This study text concerns an antibody Fv, a heavy chain (HC) paired with a light chain (LC), set against a DUF3060 domain-containing protein from Mycobacteriaceae. Every structure and every binding outcome here is a computed estimate, and none has been tested at the bench.

Target: MNWTTVAGALATCVVTIAVTPAAPPPAAHAKNGDTHVTGQGLEQTLDCNESTLIVNGTSNIVTAKGTCWAVTVMGSSNTVVADTVVNDITVYGWDATVFYKNGDPFIWDRGRELGMVNRIQRVGP

Starting design: VH: QVQLQQSGAELVKPGASVKISCKASGVTFTDHFMNWVKQRPGKGLEWIGQIDPGSGYANYNGKFKGKATLTADKSSSTAYMQLSSLSSEDSAVYFCARQGVNEDYTGMDYWGQGTSVTVSS VL: DIQMTQTTSSLSASLGDRVTISCRASQDINDFLNWYQQKPDGTVKLLIYYASTLQSGVPSRFSGSGSGTDYSLTISNLEQEDIATYFCQQDLRYPLTFGGGTKLEIK

Backbone model:
């Protein structure tokens, strides 16, 4: 088999050696980039639109409709209520709350690993 | 069967401290926050705070910072609340109540029987 | 802080009645509303969580409804054992807060 077959395999399935650009790895990143909410005491309802929702600051409440690729929470006392989270929920802050209704995201409570209190929970029967 | 057994009633003098215990059985102690709730006679319920028994970290209602200190002992499956600098406003029944950590959401699904604290001069 | 209001502090009803207890939040709480029963001997148990989900072991005559800022607990076919004080509680945002309670008495 020649190098052309190797290039063809690259286009459909994906670990090739190479100097040719590989097909992107399975998407570890949001299709639509990042959505940022940063402030103090903000209350927002937004459509995640397949982005990564990033919440920072203090005492913000974010209701995220639609599908979030991921949710990342920093700062303190922030609350996120998300409809669907696909890839991960990652919390670096403290006194944070993340509720999600659908999806099977990887949960990474970096705050709790450092002895902080956060709650990250699926809601609904 | 989950049980939360609290320590007995306390009669104490103003300015003293008291430490209330809440022993959990029938459940993995580190899988649940332990909440503490105050009820004055004929009054509603006030959330004091919660402790994560796994990390030992506690989150407090700002009204009770400096008044209450929450701790937990994993080896005995017992949560504690210490109340300091007691005054007549601290006379109440105090409850412990558990709630899940990083699991499917519920409310405070099991409560202790309550501990009465009476501060008398 | 999110304030929880139960405007009815006391309610009388007859055995077999349908009773509705109301609870209002000072802001949208996204269905993070729980109901607790405190019996006359002081014991407390969870009845309903997440606005409408019945806790295991609770009789089906209890139900919860509502959304946004307005929530209700309904007791159908009232029984003697339902004499208690009922508290709502929001769980969206720290500090966790309770309503003032509604005491239910049998006529």
């Amino acid at each position: 088999m020649n190098w052309t077959t190797v290039a063809g395999a690259l286009a459909t399935c994906v670990v090739t050696i190479a100097v040719t650009p590989a097909a992107p790895p399975p998407a570890a990143h949001a299709k639509n980039g990042d959505t940022h909410v940063t402030g103090q005491g903000l209350e927002q309802t937004l459509d995640c639109n397949e982005s990564t929702l990033i919440v920072n600051g203090t005492s913000n409440i974010v209701t995220a409709k639609g599908t979030c690729w991921a949710v990342t929470v920093m700062g303190s006392s922030n609350t996120v209520v998300a409809d669907t989270v696909v890839n991960d929920i990652t919390v670096y802050g403290w006194d944070a709350t993340v509720f999600y209704k659908n999806g099977d995201p990887f949960i990474w409570d970096r705050g709790r690993e450092l002895g902080m209190v956060n709650r990250i929970q699926r809601v609904g029967p | 069967q989950v049980q939360l057994q609290q320590s007995g009633a306390e009669l104490v003098k103003p300015g003293a401290s008291v430490k209330i215990s809440c022993k959990a059985s029938g459940v993995t102690f580190t899988d649940h926050f332990m909440n503490w709730v105050k009820q004055r006679p004929g009054k509603g319920l006030e959330w004091i705070g919660q402790i994560d028994p796994g990390s030992g970290y506690a989150n407090y209602n700002g009204k009770f910072k400096g008044k209450a200190t929450l701790t937990a002992d994993k080896s005995s499956s017992t949560a504690y609340m210490q109340l300091s600098s007691l005054s007549s406003e601290d006379s109440a029944v105090y409850f412990c109540a558990r709630q899940g950590v990083n699991e499917d959401y519920t409310g405070m699904d099991y409560w202790g029987q309550g501990t009465s604290v009476t501060v008398s001069s | 802080d999110i304030q929880m209001t139960q405007t009815t502090s006391s309610l009388s009803a007859s055995l077999g009645d349908r009773v509705t207890i109301s609870c209002r939040a000072s802001q949208d709480i996204n269905d993070f509303l729980n109901w607790y029963q405190q019996k006359p001997d002081g014991t407390v148990k969870l009845l309903i969580y997440y606005a409408s989900t019945l806790q295991s072991g609770v009789p089906s005559r209890f139900s919860g409804s509502g959304s946004g800022t307005d929530y209700s607990l309904t007791i159908s076919n009232l029984e003697q054992e339902d004499i208690a004080t009922y508290f709502c509680q929001q769980d969206l945002r720290y500090p966790l807060t309770f309503g003032g309670g509604t005491k239910l008495e049998i006529k």

Residues are numbered sequentially along each chain. The starting design sits across a face of the target that mixes greasy side chains with arginines. HC F33 lies against the target's V117 and R119, and HC D52 forms a salt bridge with its R112. HC Y105 covers the target's F99, Q121 and V123. On the light chain, F32 rests on the target's V81, F99 and V123, Y50 on its V123 and G124, and D91 pairs with its R119. "The baseline" always means the best design so far.

### Design 1: HC 33, 52, 104 and LC 50

Q: The swap is HC F33→N/D52→L/D104→E with LC Y50→T. F33 packs against the target's V117 and R119, D52 salt-bridges its R112, D104 only grazes its Q121 and R122, and Y50 covers its V123 and G124. Is this variant likely to gain or lose affinity for the target?

A: Likely to lose affinity, by a plain margin in the prediction, so the baseline stays. N33 and T50 keep only slight contact, and L52 meets the target's V117 instead of pairing with R112. HC Y57 gains a hydrogen bond to the target's D95. Lost aromatic surface and a lost charge pair probably both matter, but their shares can't be separated.

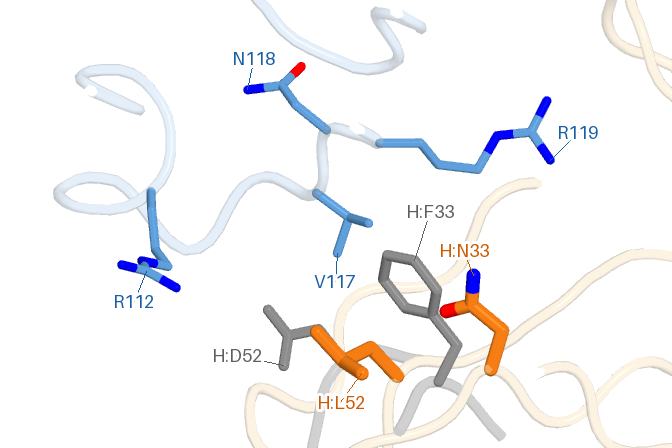
HC D52→L and F33→N, drawn with the target's R112, V117, N118 and R119; old side chains are gray, new ones orange and target residues blue. Throughout, dashed lines are the polar contacts of just the one model drawn; only those that persist from model to model count as bonds in the text.

### Design 2: HC 32 and LC 30

Q: Now take HC H32→Y with LC N30→Q. H32 has no steady contact with the target, while N30 hydrogen-bonds to the target's T63. Does the pair weaken or strengthen binding?

A: It strengthens binding, according to the model, and becomes the new baseline. Q30 keeps the bond to the target's T63 and also lies against its V81; Y32 still touches nothing steadily. LC Q27 loses its hydrogen bond to the target's E43. The longer Q30 side chain may help by adding contact, though the two swaps are not tested apart.

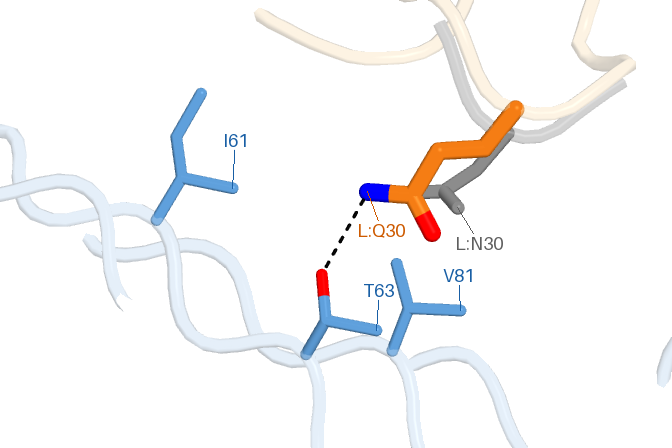
LC N30→Q beside the target's I61, T63 and V81.

### Design 3: HC 100, 102, 103 and LC 93

Q: HC G100→P/N102→G/E103→P joins LC R93→L. The three heavy-chain residues all make backbone hydrogen bonds, G100 and N102 to the target's Q121 and E103 to its R122. R93 salt-bridges the target's E43, bonds to the backbone of its S59 and packs on its I61. Is predicted binding lower or higher afterwards?

A: Higher, by a plain step, and this is the new baseline. P100 and P103 keep their backbone bonds, and V101 takes up one to the target's Q121 as G102 lets go. L93 gives up the salt bridge and lies on the target's I61 and T79. A greasy leucine plausibly suits I61, but the gain belongs to the set as a whole.

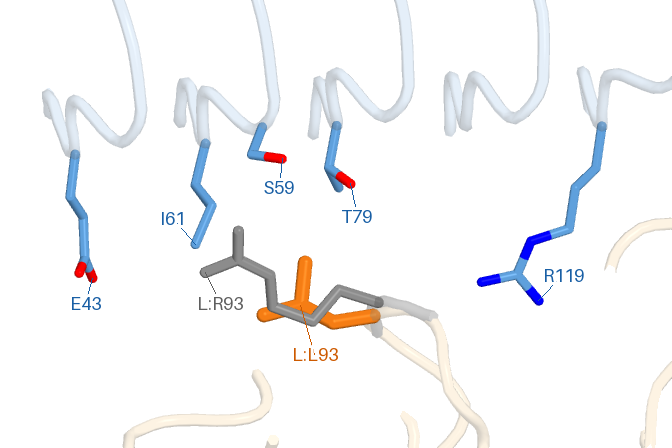
LC R93→L with the target's E43, S59, I61, T79 and R119.

### Design 4: HC 55, 100 and LC 50, 94

Q: Consider HC S55→D/P100→V with LC Y50→H/Y94→W. S55 packs on the target's G115, P100 gives a backbone hydrogen bond to its Q121, Y50 covers its V123 and G124, and Y94 both bonds to and packs on its R119. If we introduced these, should we expect the binder to improve?

A: No, expect a steep predicted decline; the baseline stays. The model finds no placement it can trust, so there are no new contacts to read. Nothing here shows which swap is responsible.

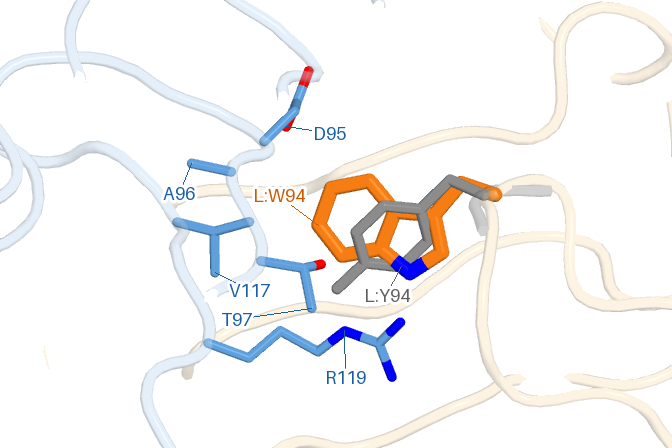
LC Y94→W laid onto the earlier design's pose, near the target's D95, A96, T97, V117 and R119.

### Design 5: HC 54, 102, 105 and LC 94

Q: HC G54→K/G102→A/Y105→L comes with LC Y94→N. G54 and G102 only brush the target's R112 and Q121. Y105 packs on its F99, Q121 and V123 and shares a backbone-to-backbone bond with its R122, while Y94 holds its R119. Assess whether the variant gains or loses affinity.

A: Likely to lose affinity, and heavily, in the prediction. The baseline stays. K54 now crowds the target's R112, L105 keeps the listed contacts of Y105, and N94 trades R119 for a hydrogen bond to the target's D95. Two positive charges side by side probably repel, but other swaps may share the blame.

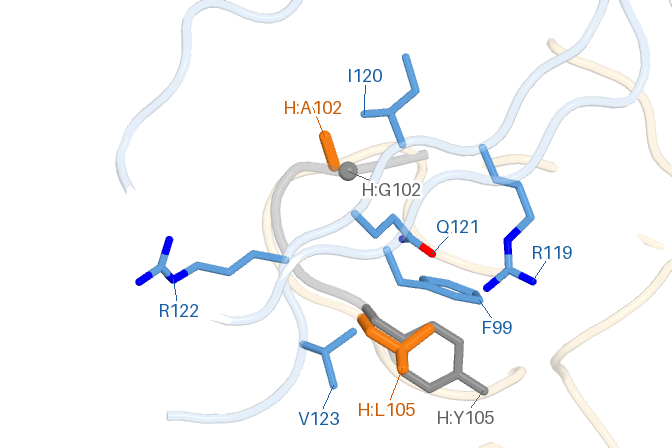
HC Y105→L and G102→A with the target's F99, R119, I120, Q121, R122 and V123.

### Design 6: HC 52, 104 and LC 91, 94

Q: This swap is HC D52→R/D104→R with LC D91→N/Y94→R. D52 salt-bridges the target's R112 and D91 its R119. D104 is only lightly in touch with Q121 and R122 on the target, and Y94 packs on and bonds to R119. Does the swap weaken or strengthen binding?

A: It weakens binding greatly, by the model's estimate, so the baseline stays. The antibody moves to a different pose, where R104 salt-bridges the target's D88, R94 packs on its W69, and N91 has no steady contact. Removing acids that face arginines, and adding arginines, likely disfavors the original site.

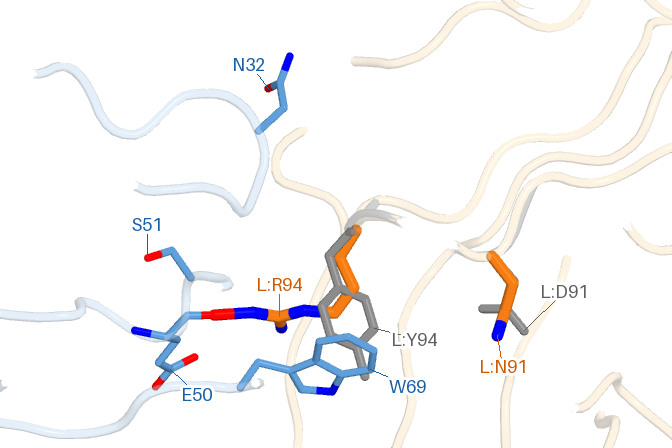
LC Y94→R and D91→N, with the old binder laid onto the new pose, near the target's N32, E50, S51 and W69.

### Design 7: HC 55, 105 and LC 92, 96

Q: Try HC S55→F/Y105→F with LC L92→F/L96→G. S55 packs on the target's G115, and Y105 on its F99, Q121 and V123. L92 touches F99 and gives a backbone bond to R119, which L96 just reaches. Is predicted binding lower or higher?

A: Neither; it is essentially the same in the model, and the baseline stays. F105 keeps every listed contact of Y105, F55 spreads over the target's R112, E113 and G115, and F92 shifts to its V81. LC Y94 loses its hydrogen bond to R119. An aromatic ring at HC 105 seems to matter more than its hydroxyl, though offsetting effects are possible.

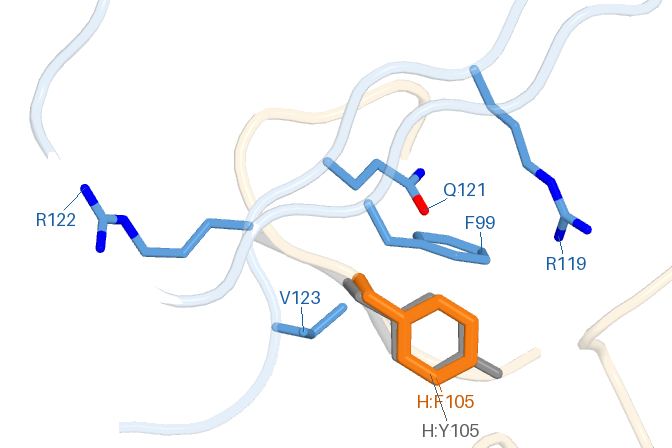
HC Y105→F with the target's F99, R119, Q121, R122 and V123.

### Design 8: HC 105 and LC 32

Q: HC Y105→W is paired with LC F32→G. Y105 packs on the target's F99, Q121 and V123, and F32 on its V81, F99 and V123. If we introduced both, should we expect improvement?

A: No, expect a large predicted decline; the baseline stays. The model offers no dependable pose. Glycine leaves no side chain to cover the greasy patch, which may contribute, but the effect of tryptophan remains unresolved.

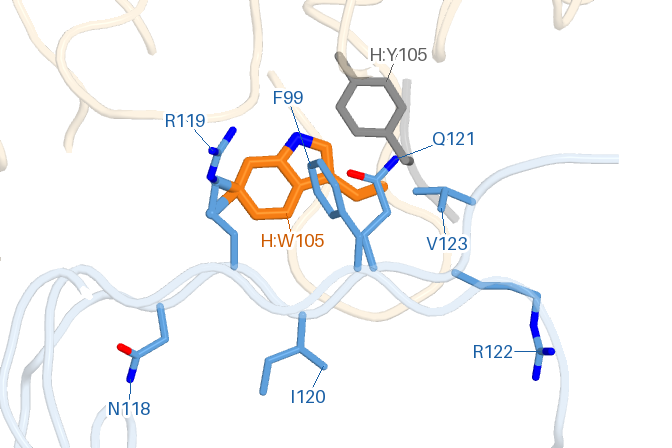
HC Y105→W near the target's F99, N118, R119, I120, Q121, R122 and V123.

### Design 9: LC 53

Q: A single swap, LC T53→N, changes a residue that only skims the target's G124. Is affinity likely to rise or fall?

A: Likely neither; predicted affinity holds, and the baseline stays. N53 skims G124 just as T53 does. One small polar side chain replaces another at the rim, so little is expected to change.

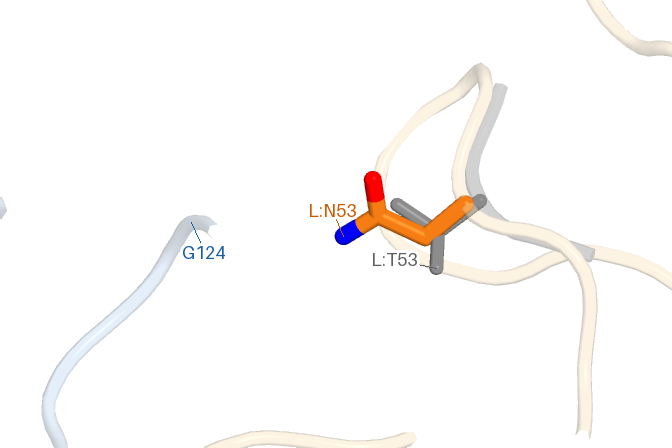
LC T53→N beside the target's G124.

### Design 10: HC 55 and 105

Q: In HC S55→P/Y105→R, S55 starts out packed on the target's G115, and Y105 on its F99, Q121 and V123. Does the swap weaken or strengthen binding?

A: It weakens binding sharply in the prediction, leaving the baseline in place. No trustworthy pose emerges. A charged arginine is a poor match for F99 and V123, a likely factor, though P55 is not ruled out.

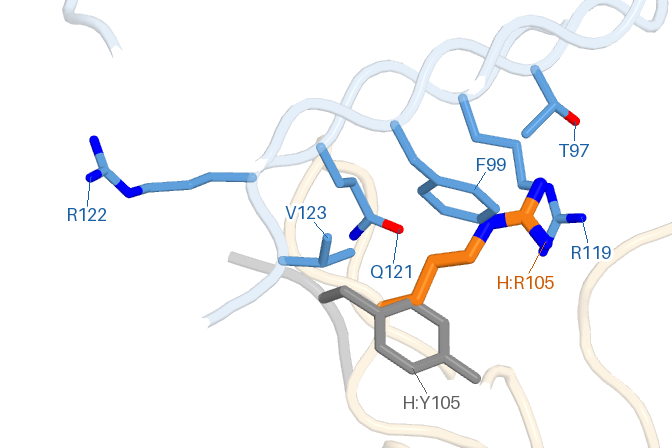
HC Y105→R laid onto the earlier design's pose, near the target's T97, F99, R119, Q121, R122 and V123.

### Design 11: HC 100 and LC 50

Q: HC P100→S goes with LC Y50→I. P100 makes a backbone hydrogen bond to the target's Q121, and Y50 packs on its V123 and G124. Is predicted binding lower or higher?

A: Lower, by a plain margin, so the baseline stays. S100 keeps the backbone bond, while I50 covers V123 but no longer G124. LC L92 also loses its backbone bond to the target's R119. The smaller reach of isoleucine may cost something, but the swaps are not separated.

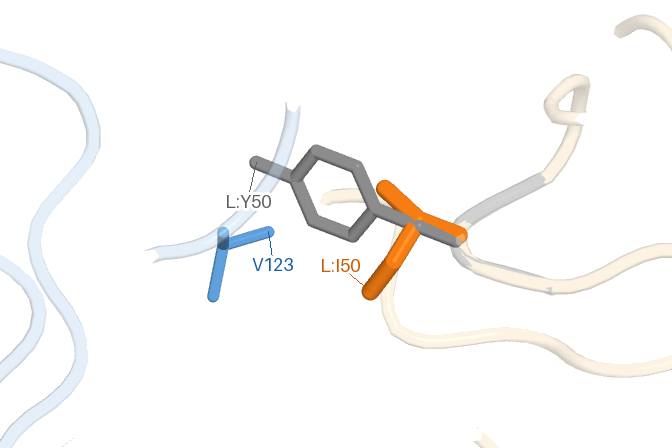
LC Y50→I, with the old binder laid onto the new pose, near the target's V123.

### Design 12: HC 101

Q: HC V101→Q stands alone. V101 contributes a backbone hydrogen bond to the target's Q121. If we introduced glutamine, should we expect the binder to improve?

A: Yes, a plain improvement is predicted, and this is the new baseline. Q101 hydrogen-bonds to the target's R112, and G102 takes over the backbone bond to Q121. HC F33 loses its packing on R119. A polar side chain likely serves better than valine beside a charged arginine.

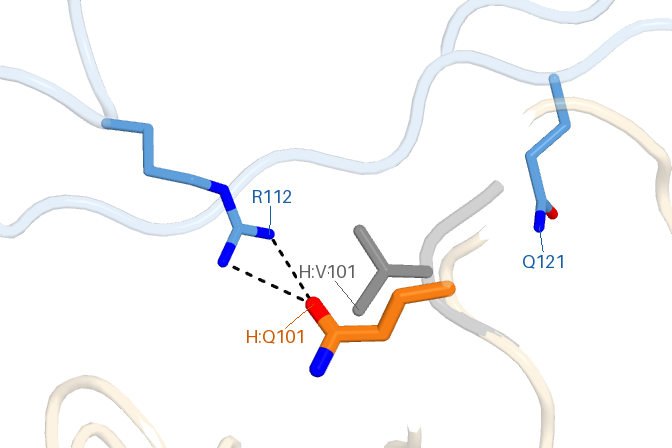
HC V101→Q with the target's R112 and Q121.

### Design 13: LC 27

Q: LC Q27→Y alters a residue in only faint contact with the target's E43. Would the variant gain or lose affinity?

A: Likely neither; affinity is predicted to hold, and the baseline stays. Y27 now packs on E43 and hydrogen-bonds to it. The contacts don't explain why this brings no gain.

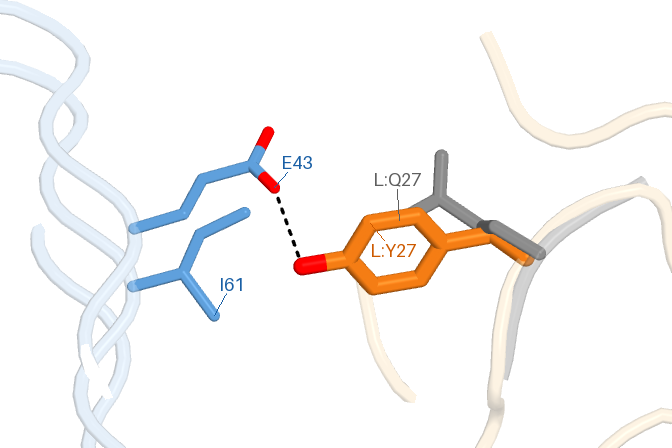
LC Q27→Y with the target's E43 and I61.

### Design 14: HC 105

Q: HC Y105→D is a lone swap. Y105 packs on the target's F99, Q121 and V123 and shares a backbone-to-backbone bond with its R122. Does aspartate weaken or strengthen binding?

A: It weakens binding severely, the model suggests; the baseline stays. D105 gains a salt bridge with the target's R119 but touches neither F99 nor V123, and the backbone bonds from 105 and P103 to R122 disappear. A small charged residue probably cannot replace the ring over greasy neighbors.

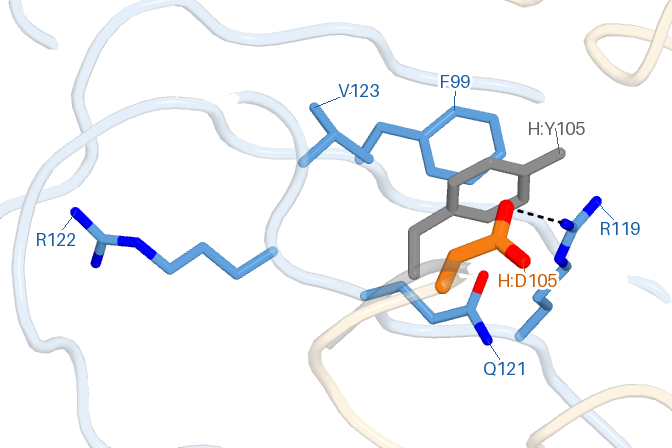
HC Y105→D with the target's F99, R119, Q121, R122 and V123.

### Design 15: HC 32

Q: HC Y32→F removes a hydroxyl from a residue with no steady contact with the target. Is predicted binding lower or higher?

A: Neither; it is essentially the same, and the baseline stays. F32 has no steady contact either, which fits the flat result.

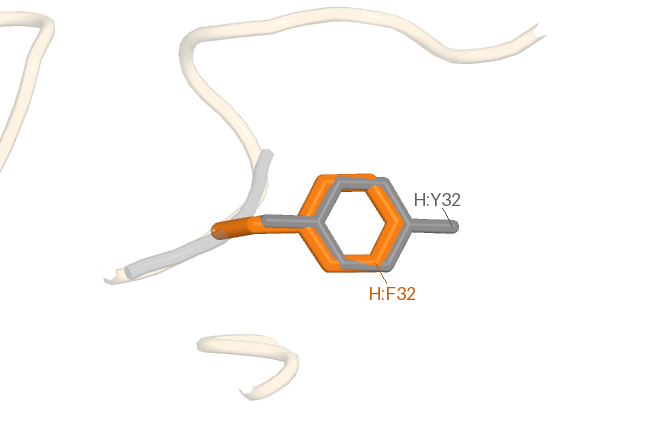
HC Y32→F, with no target residue close enough to be drawn.

### Design 16: HC 55, 103 and LC 92, 93

Q: HC S55→F/P103→K joins LC L92→I/L93→F. S55 lightly touches the target's G115 and V117, P103 shares a backbone-to-backbone bond with its R122, L92 gives a backbone bond to its R119, and L93 packs on its I61 and T79. Should we expect improvement?

A: No, expect a large predicted decline; the baseline stays. F55 packs on the target's R112, I92 adds contact with its T79, and F93 keeps the contacts of L93. K103 keeps its backbone bond but brings a positive charge close to R122. That repulsion is a plausible cause, not an isolated one.

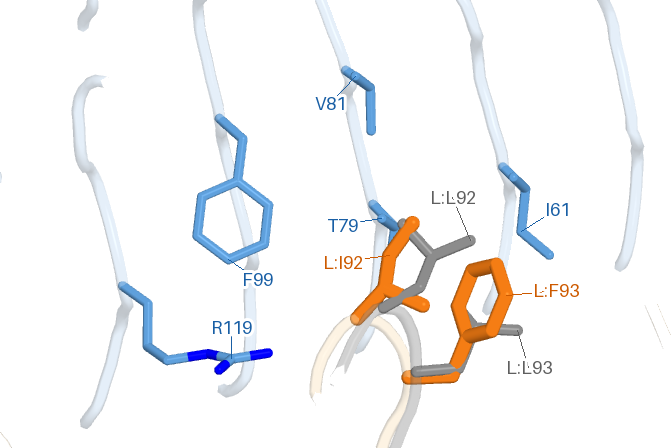
LC L92→I and L93→F with the target's I61, T79, V81, F99 and R119.

### Design 17: HC 101

Q: HC Q101→E is tested alone. Q101 hydrogen-bonds to the target's R112. Is the variant likely to gain or lose affinity?

A: Likely neither; predicted affinity holds, and the baseline stays. E101 forms a salt bridge with R112 and takes the backbone bond to Q121 that G102 gives up. Both side chains can satisfy an arginine, which may be why they come out level.

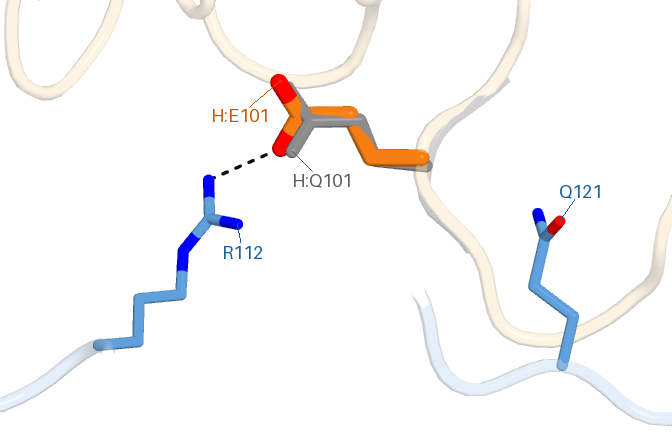
HC Q101→E with the target's R112 and Q121.

### The best design and what the target wants

The best design overall is the baseline set by HC V101→Q, predicted to bind far better than the start.

Final design: VH: QVQLQQSGAELVKPGASVKISCKASGVTFTDYFMNWVKQRPGKGLEWIGQIDPGSGYANYNGKFKGKATLTADKSSSTAYMQLSSLSSEDSAVYFCARQPQGPDYTGMDYWGQGTSVTVSS VL: DIQMTQTTSSLSASLGDRVTISCRASQDIQDFLNWYQQKPDGTVKLLIYYASTLQSGVPSRFSGSGSGTDYSLTISNLEQEDIATYFCQQDLLYPLTFGGGTKLEIK

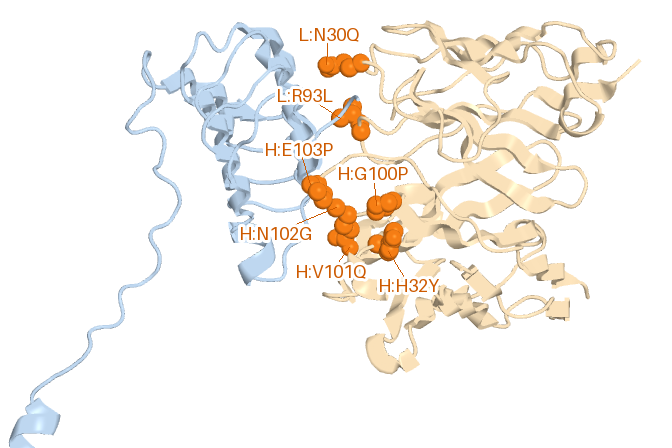
The whole final complex, target pale blue and binder pale orange, with side chains that differ from the start as orange spheres.

The predictions favor an aromatic residue at HC 105, over the target's F99 and V123: tyrosine serves, phenylalanine appears tolerated, and aspartate alone is very costly. At HC 101, facing R112, glutamine beats valine and glutamate matches it. Acids at HC 52 and LC 91 suit R112 and R119, though their replacements were only tried in groups.

On the light chain, F32 and Y50 cover greasy surface, Q30 reaches T63 and V81, L93 sits on I61 and T79, and Y94 packs on R119. Every group that changes F32, Y50 or Y94 declines, without proving any single cause. The P100, G102 and P103 loop arrives in a favorable group and bonds through its backbone.

HC 32, LC 27 and LC 53 tolerate the single swaps tried. The clearest caution is added positive charge near the target's R112, R119 and R122: each group containing it falls steeply, though none isolates it.